Target, protein NinG (possibly a single domain of it): MKKIDLPKLKKKAQEVFNRWIRERDKNFGCISCGGNVDHAGHYFSSGHYTILTFDEINVNGQCLRCNNFLHGNLIHYRMGLVERYGDKIVGELEIKSRNKVKKWDRVELEDIISKYKL

Starting antibody Fv, heavy and light variable domains: VH: EVQLQQSGAELVRPGASVKLSCTTSGFDFDLYFMHWVKQRPEQGLEWIGRLNLIILEAKYDPKFQGKATITVDTSSNTAYLHLSSLTSEDTAVYYCDGDRFWKGIDYWGPGTSVTVSS VL: DIVMTQSPSSLTVTTGEKVTMTCKSSQSLYDVFYKINFLTWYQQKPGQSPKLLIYWASTRHSGVPDRFTGSGSGTDFTLSISGVQAEDLAVYYCQNKLVYSNTFGAGTKLELK

Predicted complex (target, then binder):
């Protein structure tokens, strides 16, 4: 039996999820400015907040300018999240971010790939 | 509620240029785009273009490339439509249309009449 | 490039009648993820700027009387006015509100007999 190692499987799951996010958000535009969707951008980074890596509220479409040149444009990101989901849901996401770390196992990553495959 | 004010009527000669203004009042900005729309006498509405108010980038309908330039002075909350090389085809009312982040709701200015006459 | 086609170009009716007008887009305006249609209806009375009437195809803007109803999905949209009143004399425009397209229909002129 041939197994993809866990770091490669996580990278694949992120690629599948991020593509799904870009497709989800293409008609609504960048969460921060309303412009074109070029990237799947994170409110809380996946590097520091591994628990939120595949969170559908934490990850939204962003234009190249907001995501790269404006370092996520996080003030406008939060304003966009509140407009889309409301203060309560954004507050719950911010509380969830306090438990930063999660180890993603093989079954969970395979489930993510299956769930978000276009 | 956002209210838009537009500059007064313009009577101009062919070949000249004109600069129309649109000022927002009530400064808690929910707006992320300022659109400009042309309406010739007894005609429908034509979208000219928009300025992204978050990242300060403009987009134009190809028909208006080279004819129209949209800018903003953020210190005065005033958007501008510059029209160049005026012809009789440019005789119209020009509206500004302020667009909220969550693309359902917008606000229209009262329009500025431009008459191009020899 | 998304073409918005409105019909009829004009209507003449008496007060109290029900009016129906249509807007057709050359491409679907429906978003399967958020389950909304990116279609807006405007009312423009003589000598006035356009005013927002209905957004997301079926959501009435604040202050719009409930006699105005937007319906339809995808490419085919309808604006209905139940019990037309004198103040409804206007041209009605649809507009696609996608991120990459913002084109208008040609309008439907409502006249009262």
């Amino acid at each position: 039996m041939k197994k993809i190692d866990l770091p490669k499987l996580k990278k694949k799951a992120q690629e599948v999820f991020n593509r799904w996010i870009r497709e989800r958000d293409k008609n609504f535009g960048c969460i921060s400015c309303g412009g074109n969707v070029d990237h799947a951008g994170h409110y809380f980074s996946s590097g520091h907040y591994t628990i939120l890596t595949f969170d559908e509220i934490n990850v939204n479409g962003q234009c190249l300018r907001c995501n790269n040149f404006l370092h996520g444009n996080l003030i406008h990101y939060r304003m966009g999240l509140v407009e889309r989901y409301g203060d309560k849901i954004v507050g719950e996401l911010e509380i969830k971010s306090r438990n930063k770390v999660k180890k993603w196992d093989r079954v969970e990553l395979e489930d993510i790939i299956s769930k978000y495959k276009l | 509620e956002v209210q838009l004010q537009q500059s007064g009527a313009e009577l101009v000669r062919p070949g000249a240029s004109v600069k129309l203004s649109c000022t927002t009042s009530g400064f808690d900005f929910d707006l992320y785009f300022m659109h400009w729309v042309k309406q010739r006498p007894e005609q429908g509405l034509e979208w000219i273009g928009r300025l992204n108010l978050i990242i300060l980038e403009a987009k134009y309908d190809p028909k208006f490339q080279g004819k129209a330039t949209i800018t903003v002075d953020t210190s005065s909350n005033t958007a501008y439509l510059h029209l160049s090389s005026l012809t009789s085809e440019d005789t119209a009312v020009y509206y500004c249309d302020g667009d909220r982040f969550w693309k359902g709701i917008d606000y229209w200015g009262p329009g500025t009449s431009v008459t191009v006459s020899s | 490039d998304i073409v918005m086609t409105q019909s009829p170009s004009s209507l003449t009716v008496t007060t109290g009648e029900k009016v129906t007008m249509t807007c057709k887009s050359s491409q679907s305006l429906y978003d399967v993820f958020y389950k909304i249609n990116f279609l807006t209806w405007y009312q423009q009375k003589p000598g006035q700027s356009p005013k927002l009437l209905i957004y997301w195809a079926s959501t009435r803007h604040s202050g719009v009387p409930d006699r105005f109803t937007g319906s339809g999905s995808g490419t085919d949209f309808t604006l209905s006015i139940s019990g037309v009143q004198a103040e409804d004399l206007a041209v009605y425009y649809c507009q696609n509100k996608l991120v990459y397209s913002n084109t208008f229909g040609a309008g439907t002129k409502l006249e009262l007999k």

The site combined a helical stretch from Trp20 to Phe28, the loop around Cys33, and further helical residues including Arg65, His76, Glu83 and Arg84. At the outset, the antibody's light chain surrounded Asn27 and Phe28, its heavy CDR-H2 lay against Cys33, and its CDR-H3 reached Glu83 and Arg84.

Antibody residues are always marked heavy or light and are numbered sequentially along each chain; unmarked residues belong to the target. All structures and binding effects here were computed, and only experiments could confirm them.

The first step, heavy Asn52→Tyr + light Phe33→Ser + light Tyr34→Arg + light Phe38→Asp, ranked far lower than the starting design. No reliable pose emerged, leaving only the old contacts as a guide. Heavy Asn52 had hydrogen-bonded to the Cys33 backbone, while the light CDR-L1 rings had covered Trp20, Arg24, Asn27 and Phe28. Small or charged replacements probably could not supply the same broad packing surface.

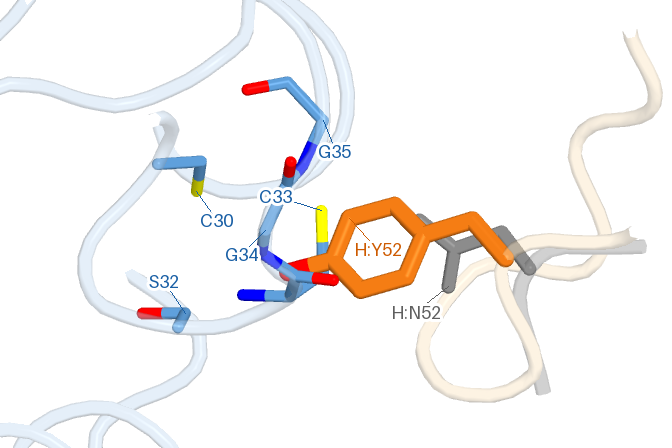
Heavy Asn52→Tyr laid onto the earlier pose near Ser32, Cys33 and Gly34, with the old side chain gray, the new one orange and target residues blue. Only one of the repeated predictions is pictured each time, with dashes for its possible hydrogen bonds; some don't hold up in repeat predictions, and the text doesn't count them.

Heavy Ile55→Glu + light Tyr100→His was expected to hurt. The isoleucine had rested on Cys33 and Arg65, but the glutamate lay against Gly35 and formed no salt bridge with the arginine. The histidine only grazed Asn27, to which the tyrosine had hydrogen-bonded. New contacts appeared at His76, Met79 and Arg65, yet heavy Asn52 no longer packed against Cys33, suggesting a less favorable seating of CDR-H2.

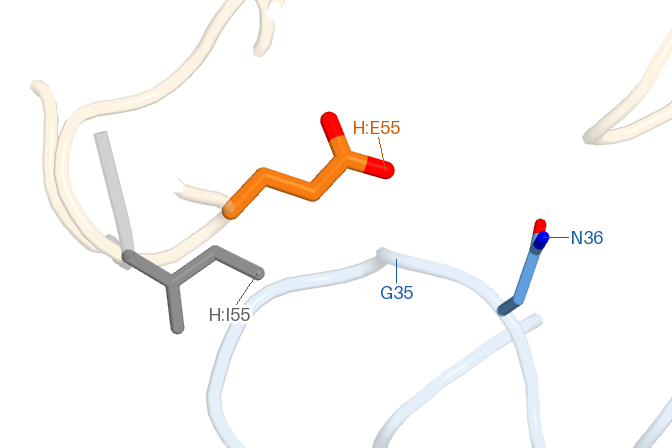
Heavy Ile55→Glu near Gly35 and Asn36, with the old binder laid onto the new pose.

For heavy Ile55→Phe + heavy Phe101→Met, the predicted effect was strongly negative. The complex could not be modelled with confidence. Both changes kept a hydrophobic side chain but altered its shape: a ring replaced the branched residue beside Cys33 and Arg65, and a flexible chain replaced the CDR-H3 ring on Gly80 and Glu83.

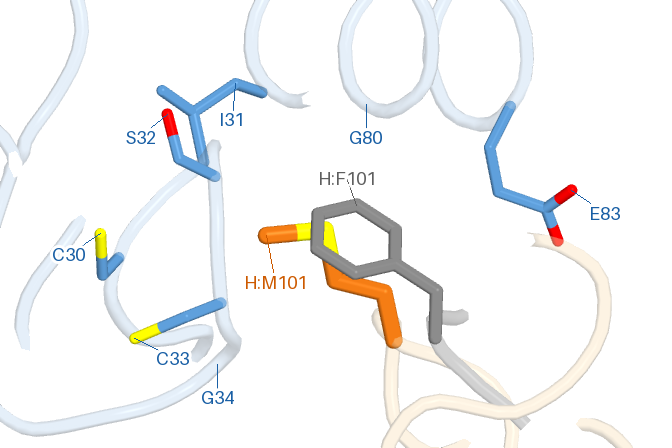
Heavy Phe101→Met, shown with Cys30 to Gly34, Gly80 and Glu83.

Heavy Phe101→Met + light Phe33→Tyr was predicted to be tolerated, ranking about level with the start, which remained the current lead. The methionine left Gly80 and Glu83 for the loop from Ile31 to Gly34, and the tyrosine kept the phenylalanine's contacts with Trp20, Glu23 and Arg24. Since the methionine could be accommodated here, heavy Phe55 became the likelier cause of the preceding loss.

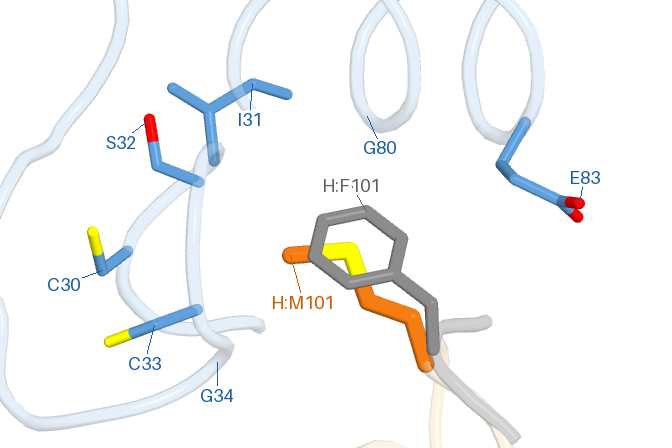
Heavy Phe101→Met, with the Cys30 to Gly34 loop, Gly80 and Glu83.

The next step, heavy Ile54→Phe + light Asp31→Ala, ranked lower. The larger ring kept Cys33 and His76 and also reached Cys66, Leu70 and Asn73, but heavy Asn52 lost its packing on Cys33. Alanine could not replace the aspartate's hydrogen bond to Asn27, and light Val99 also lost touch with that residue. Wider coverage apparently did not make up for losses at the center of the site.

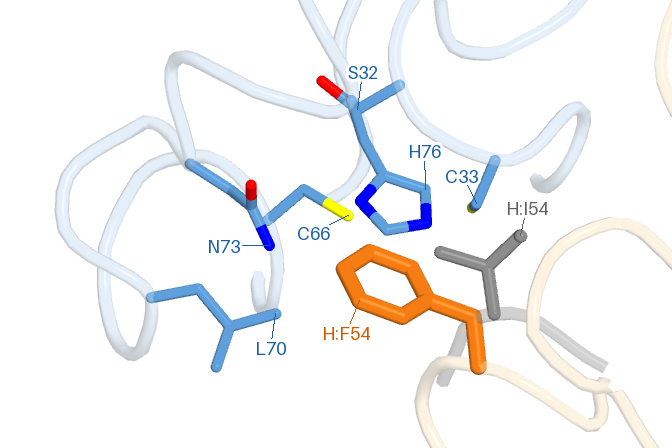
Heavy Ile54→Phe among Cys33, Cys66, Leu70, Asn73 and His76.

Heavy Arg100→Lys + light Asp31→Asn + light Tyr34→Ile + light Phe38→Gly was predicted to be severely damaging. Its pose was too uncertain to interpret. Lysine kept the charge that had paired with Glu83, and asparagine could in principle still bond to Asn27. The more drastic changes removed aromatic rings from Phe28, along with the tyrosine's hydrogen bond to Asp25, and these were the more plausible liabilities.

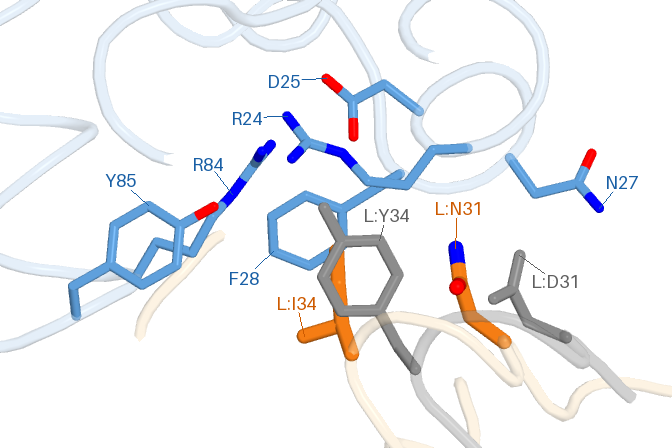
Light Tyr34→Ile and light Asp31→Asn, shown with Arg24, Asp25, Asn27 and Phe28.

Heavy Phe29→Ser + heavy Phe101→Met + heavy Trp102→Glu + light Asp31→Asn was expected to help, and became the current lead. Heavy Glu102 still lay against Phe28 and Glu83, but formed a salt bridge with Arg84, which the tryptophan had merely touched. Light Asn31 kept the bond to Asn27 and added one to the Arg24 backbone, consistent with an amide's ability to donate hydrogen bonds. Light Tyr34 gained a bond to Tyr85, while light Tyr100 lost its bond to Asn27. Neither heavy Ser29 nor heavy Met101 made steady contact, so the new polar pairings offered the simplest explanation, although no change was tested alone.

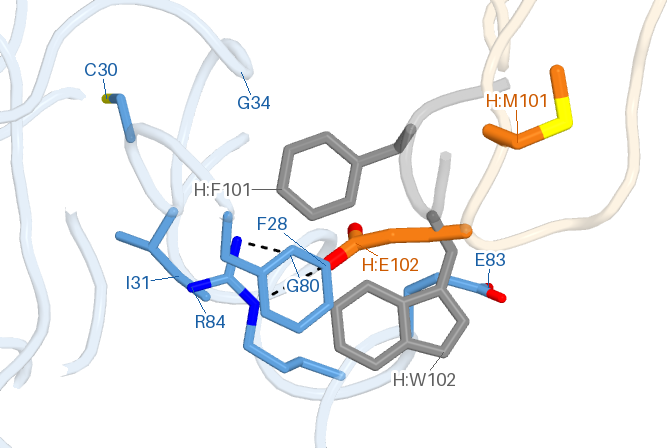
Heavy Trp102→Glu and heavy Phe101→Met, with Phe28, Gly80, Glu83 and Arg84.

Heavy Ile54→Val + heavy Glu102→Arg + light Phe33→Leu + light Phe38→Leu ranked far below the current lead. Valine preserved the contacts with Cys33 and His76. The arginine found the backbone of Cys30 and Ile31, but put a positive charge near Arg84 where a salt bridge had been. Light Leu33 gave up Glu23, light Leu38 gave up Phe28, and light Asn31 lost its bond to Asn27. Repulsion and thinner packing may both have contributed.

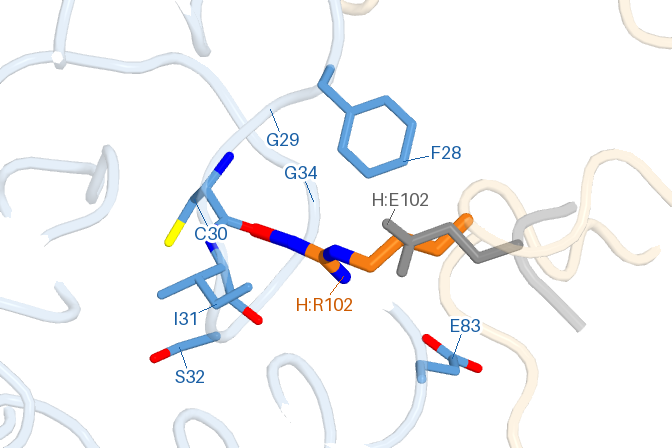
Heavy Glu102→Arg, shown with Phe28, Cys30, Ile31 and Glu83.

The predicted effect of heavy Ser29→Thr + heavy Glu102→Trp + light Asn31→Asp + light His61→Tyr was negative. Heavy position 29 and light position 61 made no steady target contact before or after. The restored tryptophan packed on Phe28 and bonded to its backbone, but the Arg84 salt bridge was gone. Light Asp31 held Asn27 without bonding to Arg24, and light Tyr34 lost its bonds to Arg24 and Tyr85. This reversal supported the joint value of heavy Glu102 and light Asn31.

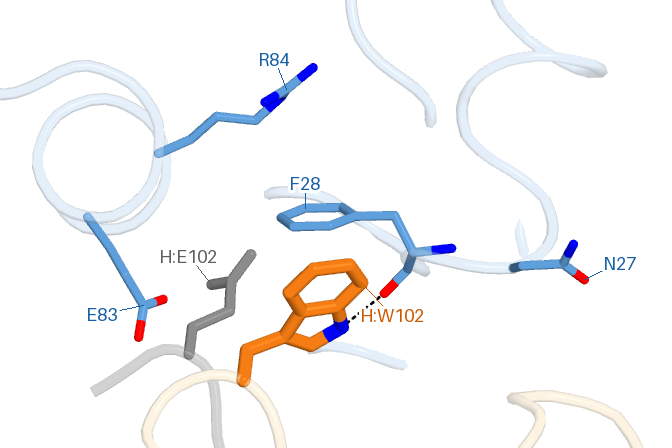
Heavy Glu102→Trp beside Asn27, Phe28, Glu83 and Arg84.

Heavy Ile55→Phe + heavy Asp99→Glu was also expected to hurt. The ring added Cys66 and Leu70 to the isoleucine's contacts, while heavy position 99 stayed without a steady partner. However, heavy Tyr32 lost its packing on Gly34 and heavy Asn52 its packing on Cys33, and heavy Asp30 came near the like-charged Glu83. As at heavy position 54, extra bulk seemed to disturb the neighbors' fit.

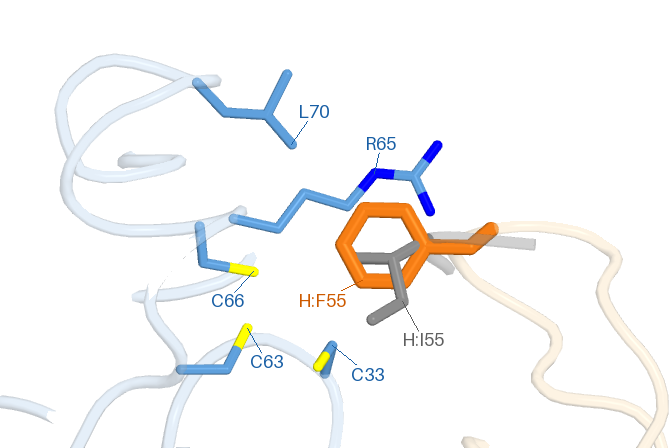
Heavy Ile55→Phe among Cys33, Cys63, Arg65, Cys66 and Leu70.

With heavy Asp28→Ser + heavy Ser29→Ile + light Asn31→Asp + light Phe38→Leu, the design ranked much lower. Heavy Ile29 picked up Met79, and heavy position 28 still had no steady contact. The light-chain changes repeated earlier losses: aspartate lacked the bond to the Arg24 backbone, and leucine touched Asn27 but missed Phe28. Light Tyr34 also loosened from Arg24 and Arg84, suggesting that the CDR-L1 contacts depended on one another.

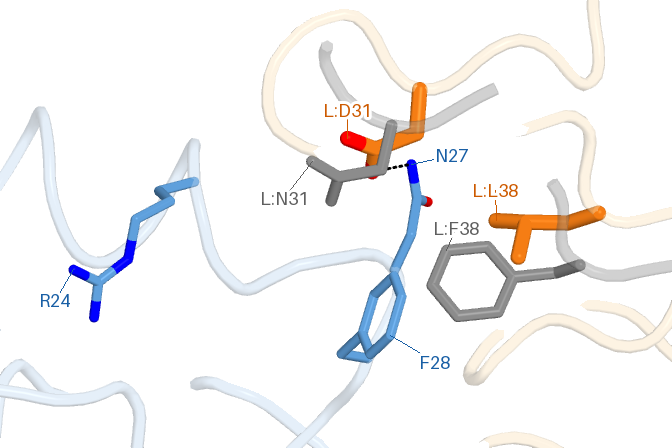
Light Asn31→Asp and light Phe38→Leu beside Arg24, Asn27 and Phe28.

Heavy Asn52→Leu + heavy Ile54→Thr + heavy Glu57→Gln + light Phe33→Tyr was predicted to be highly damaging. No dependable binding arrangement was found. Leucine had no polar group to bond to the Cys33 backbone, threonine offered less hydrophobic surface to Cys33 and His76, and glutamine removed a negative charge near Arg65. Light Tyr33 had been tolerated earlier, so suspicion fell mainly on CDR-H2.

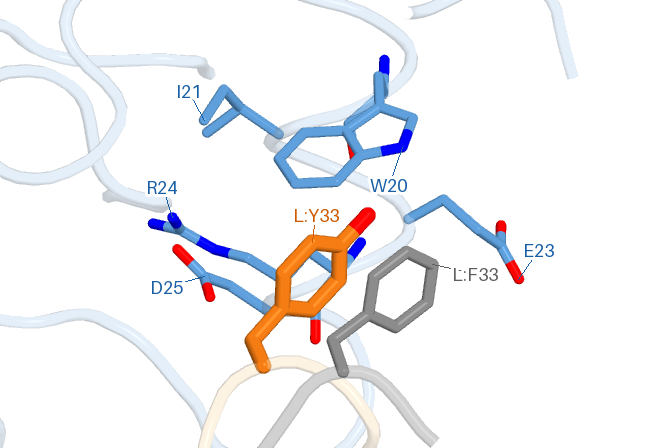
Light Phe33→Tyr laid onto the earlier pose near Trp20, Glu23 and Arg24.

A step confined to that loop, heavy Asn52→Lys + heavy Ile54→Gln, likewise ranked far lower. Again the pose was unresolved. Longer, more flexible side chains had replaced the short amide and the hydrophobic branch that met Cys33. The result suggested that this patch needed a close fit, though it could not separate the two positions.

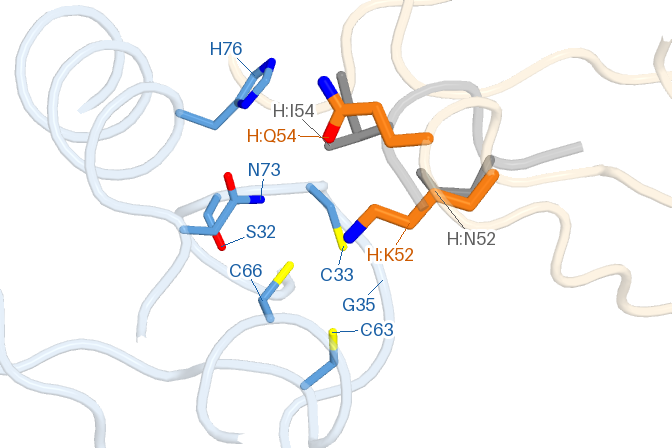
Heavy Asn52→Lys and heavy Ile54→Gln laid onto the earlier pose near Cys33, Cys66, Asn73 and His76.

Light Val99→Ala + light Tyr100→Phe was predicted to be advantageous and was carried forward. Valine had packed against Asn27 and Asn36, whereas alanine formed a backbone-to-backbone hydrogen bond with Asn27. Light Phe100 settled on Lys26 and Asn27, although the tyrosine had made no steady contact in the previous lead. Light Tyr30 also gained a backbone hydrogen bond with Asn27. Trimming these side chains may have let CDR-L3 approach more closely.

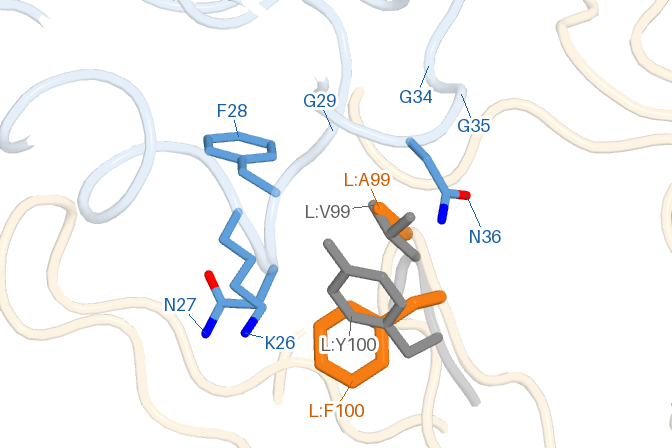
Light Val99→Ala and light Tyr100→Phe, with Lys26, Asn27, Phe28 and Asn36.

Heavy Tyr32→Gln + light Phe33→Tyr ranked higher again and took over as the current lead. In CDR-H1, the glutamine traded packing on Gly34 for a hydrogen bond to the Cys33 backbone while staying in contact with that residue. Light Tyr33 kept its ring on Trp20 and Arg24 and now hydrogen-bonded to Glu56, a bond absent from the earlier neutral step. Heavy Arg100 also regained its salt bridge with Glu83. Either change, or both, could have accounted for the gain.

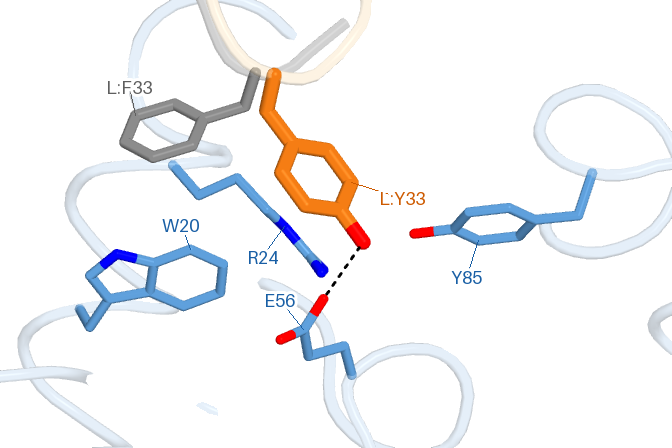
Light Phe33→Tyr with Trp20, Arg24, Glu56 and Tyr85.

Heavy Lys59→Gln + light Phe100→Met had essentially no predicted effect and was not retained. Glutamine preserved the hydrogen bond to Asn36, suggesting that the charge was dispensable. Methionine kept Lys26 but left Asn27, and light Tyr30 and light Asn31 lost their bonds to Asn27. The contacts did not explain why those losses cost so little.

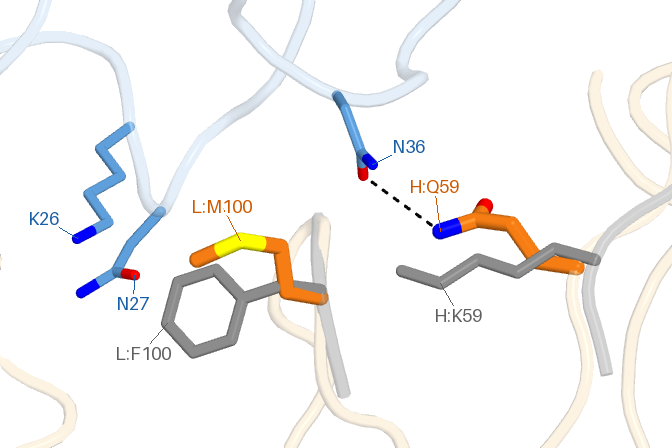
Light Phe100→Met and heavy Lys59→Gln, with Lys26, Asn27 and Asn36.

The best design therefore carried heavy Phe29→Ser, Tyr32→Gln, Phe101→Met and Trp102→Glu, together with light Asp31→Asn, Phe33→Tyr, Val99→Ala and Tyr100→Phe. It ranked far above the start, and its interface was predicted with confidence.

Its sequences were: VH: EVQLQQSGAELVRPGASVKLSCTTSGFDSDLQFMHWVKQRPEQGLEWIGRLNLIILEAKYDPKFQGKATITVDTSSNTAYLHLSSLTSEDTAVYYCDGDRMEKGIDYWGPGTSVTVSS VL: DIVMTQSPSSLTVTTGEKVTMTCKSSQSLYNVYYKINFLTWYQQKPGQSPKLLIYWASTRHSGVPDRFTGSGSGTDFTLSISGVQAEDLAVYYCQNKLAFSNTFGAGTKLELK

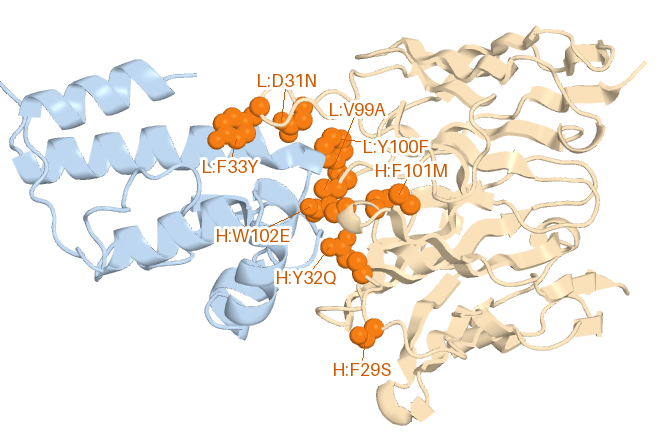
The whole final complex, with the target pale blue, the binder pale orange and side chains that differ from the start as orange spheres.

Around Arg24, Asn27 and Phe28, the predictions favored aromatic packing combined with well-placed hydrogen bonds. That meant tyrosines at light 33 and 34, phenylalanine at light 38, an amide at light 31, and a small residue at light 99 beside a hydrophobic one at light 100. At Cys33 they favored amides at heavy 32 and 52 to engage the backbone, supported by isoleucines at heavy 54 and 55. The charged residues were best met by opposite charges: heavy Arg100 for Glu83, heavy Glu102 for Arg84 and heavy Glu57 for Arg65.

The predictions disfavored a positive charge at heavy 102, bulky rings at heavy 54 or 55, and the loss of light Tyr34. Every variant that replaced heavy Asn52 or light Phe38 ranked far lower, though always with other changes present. Overall, the modelled target favored precise polar pairing within an intact packing surface over side chains that simply touched more of it.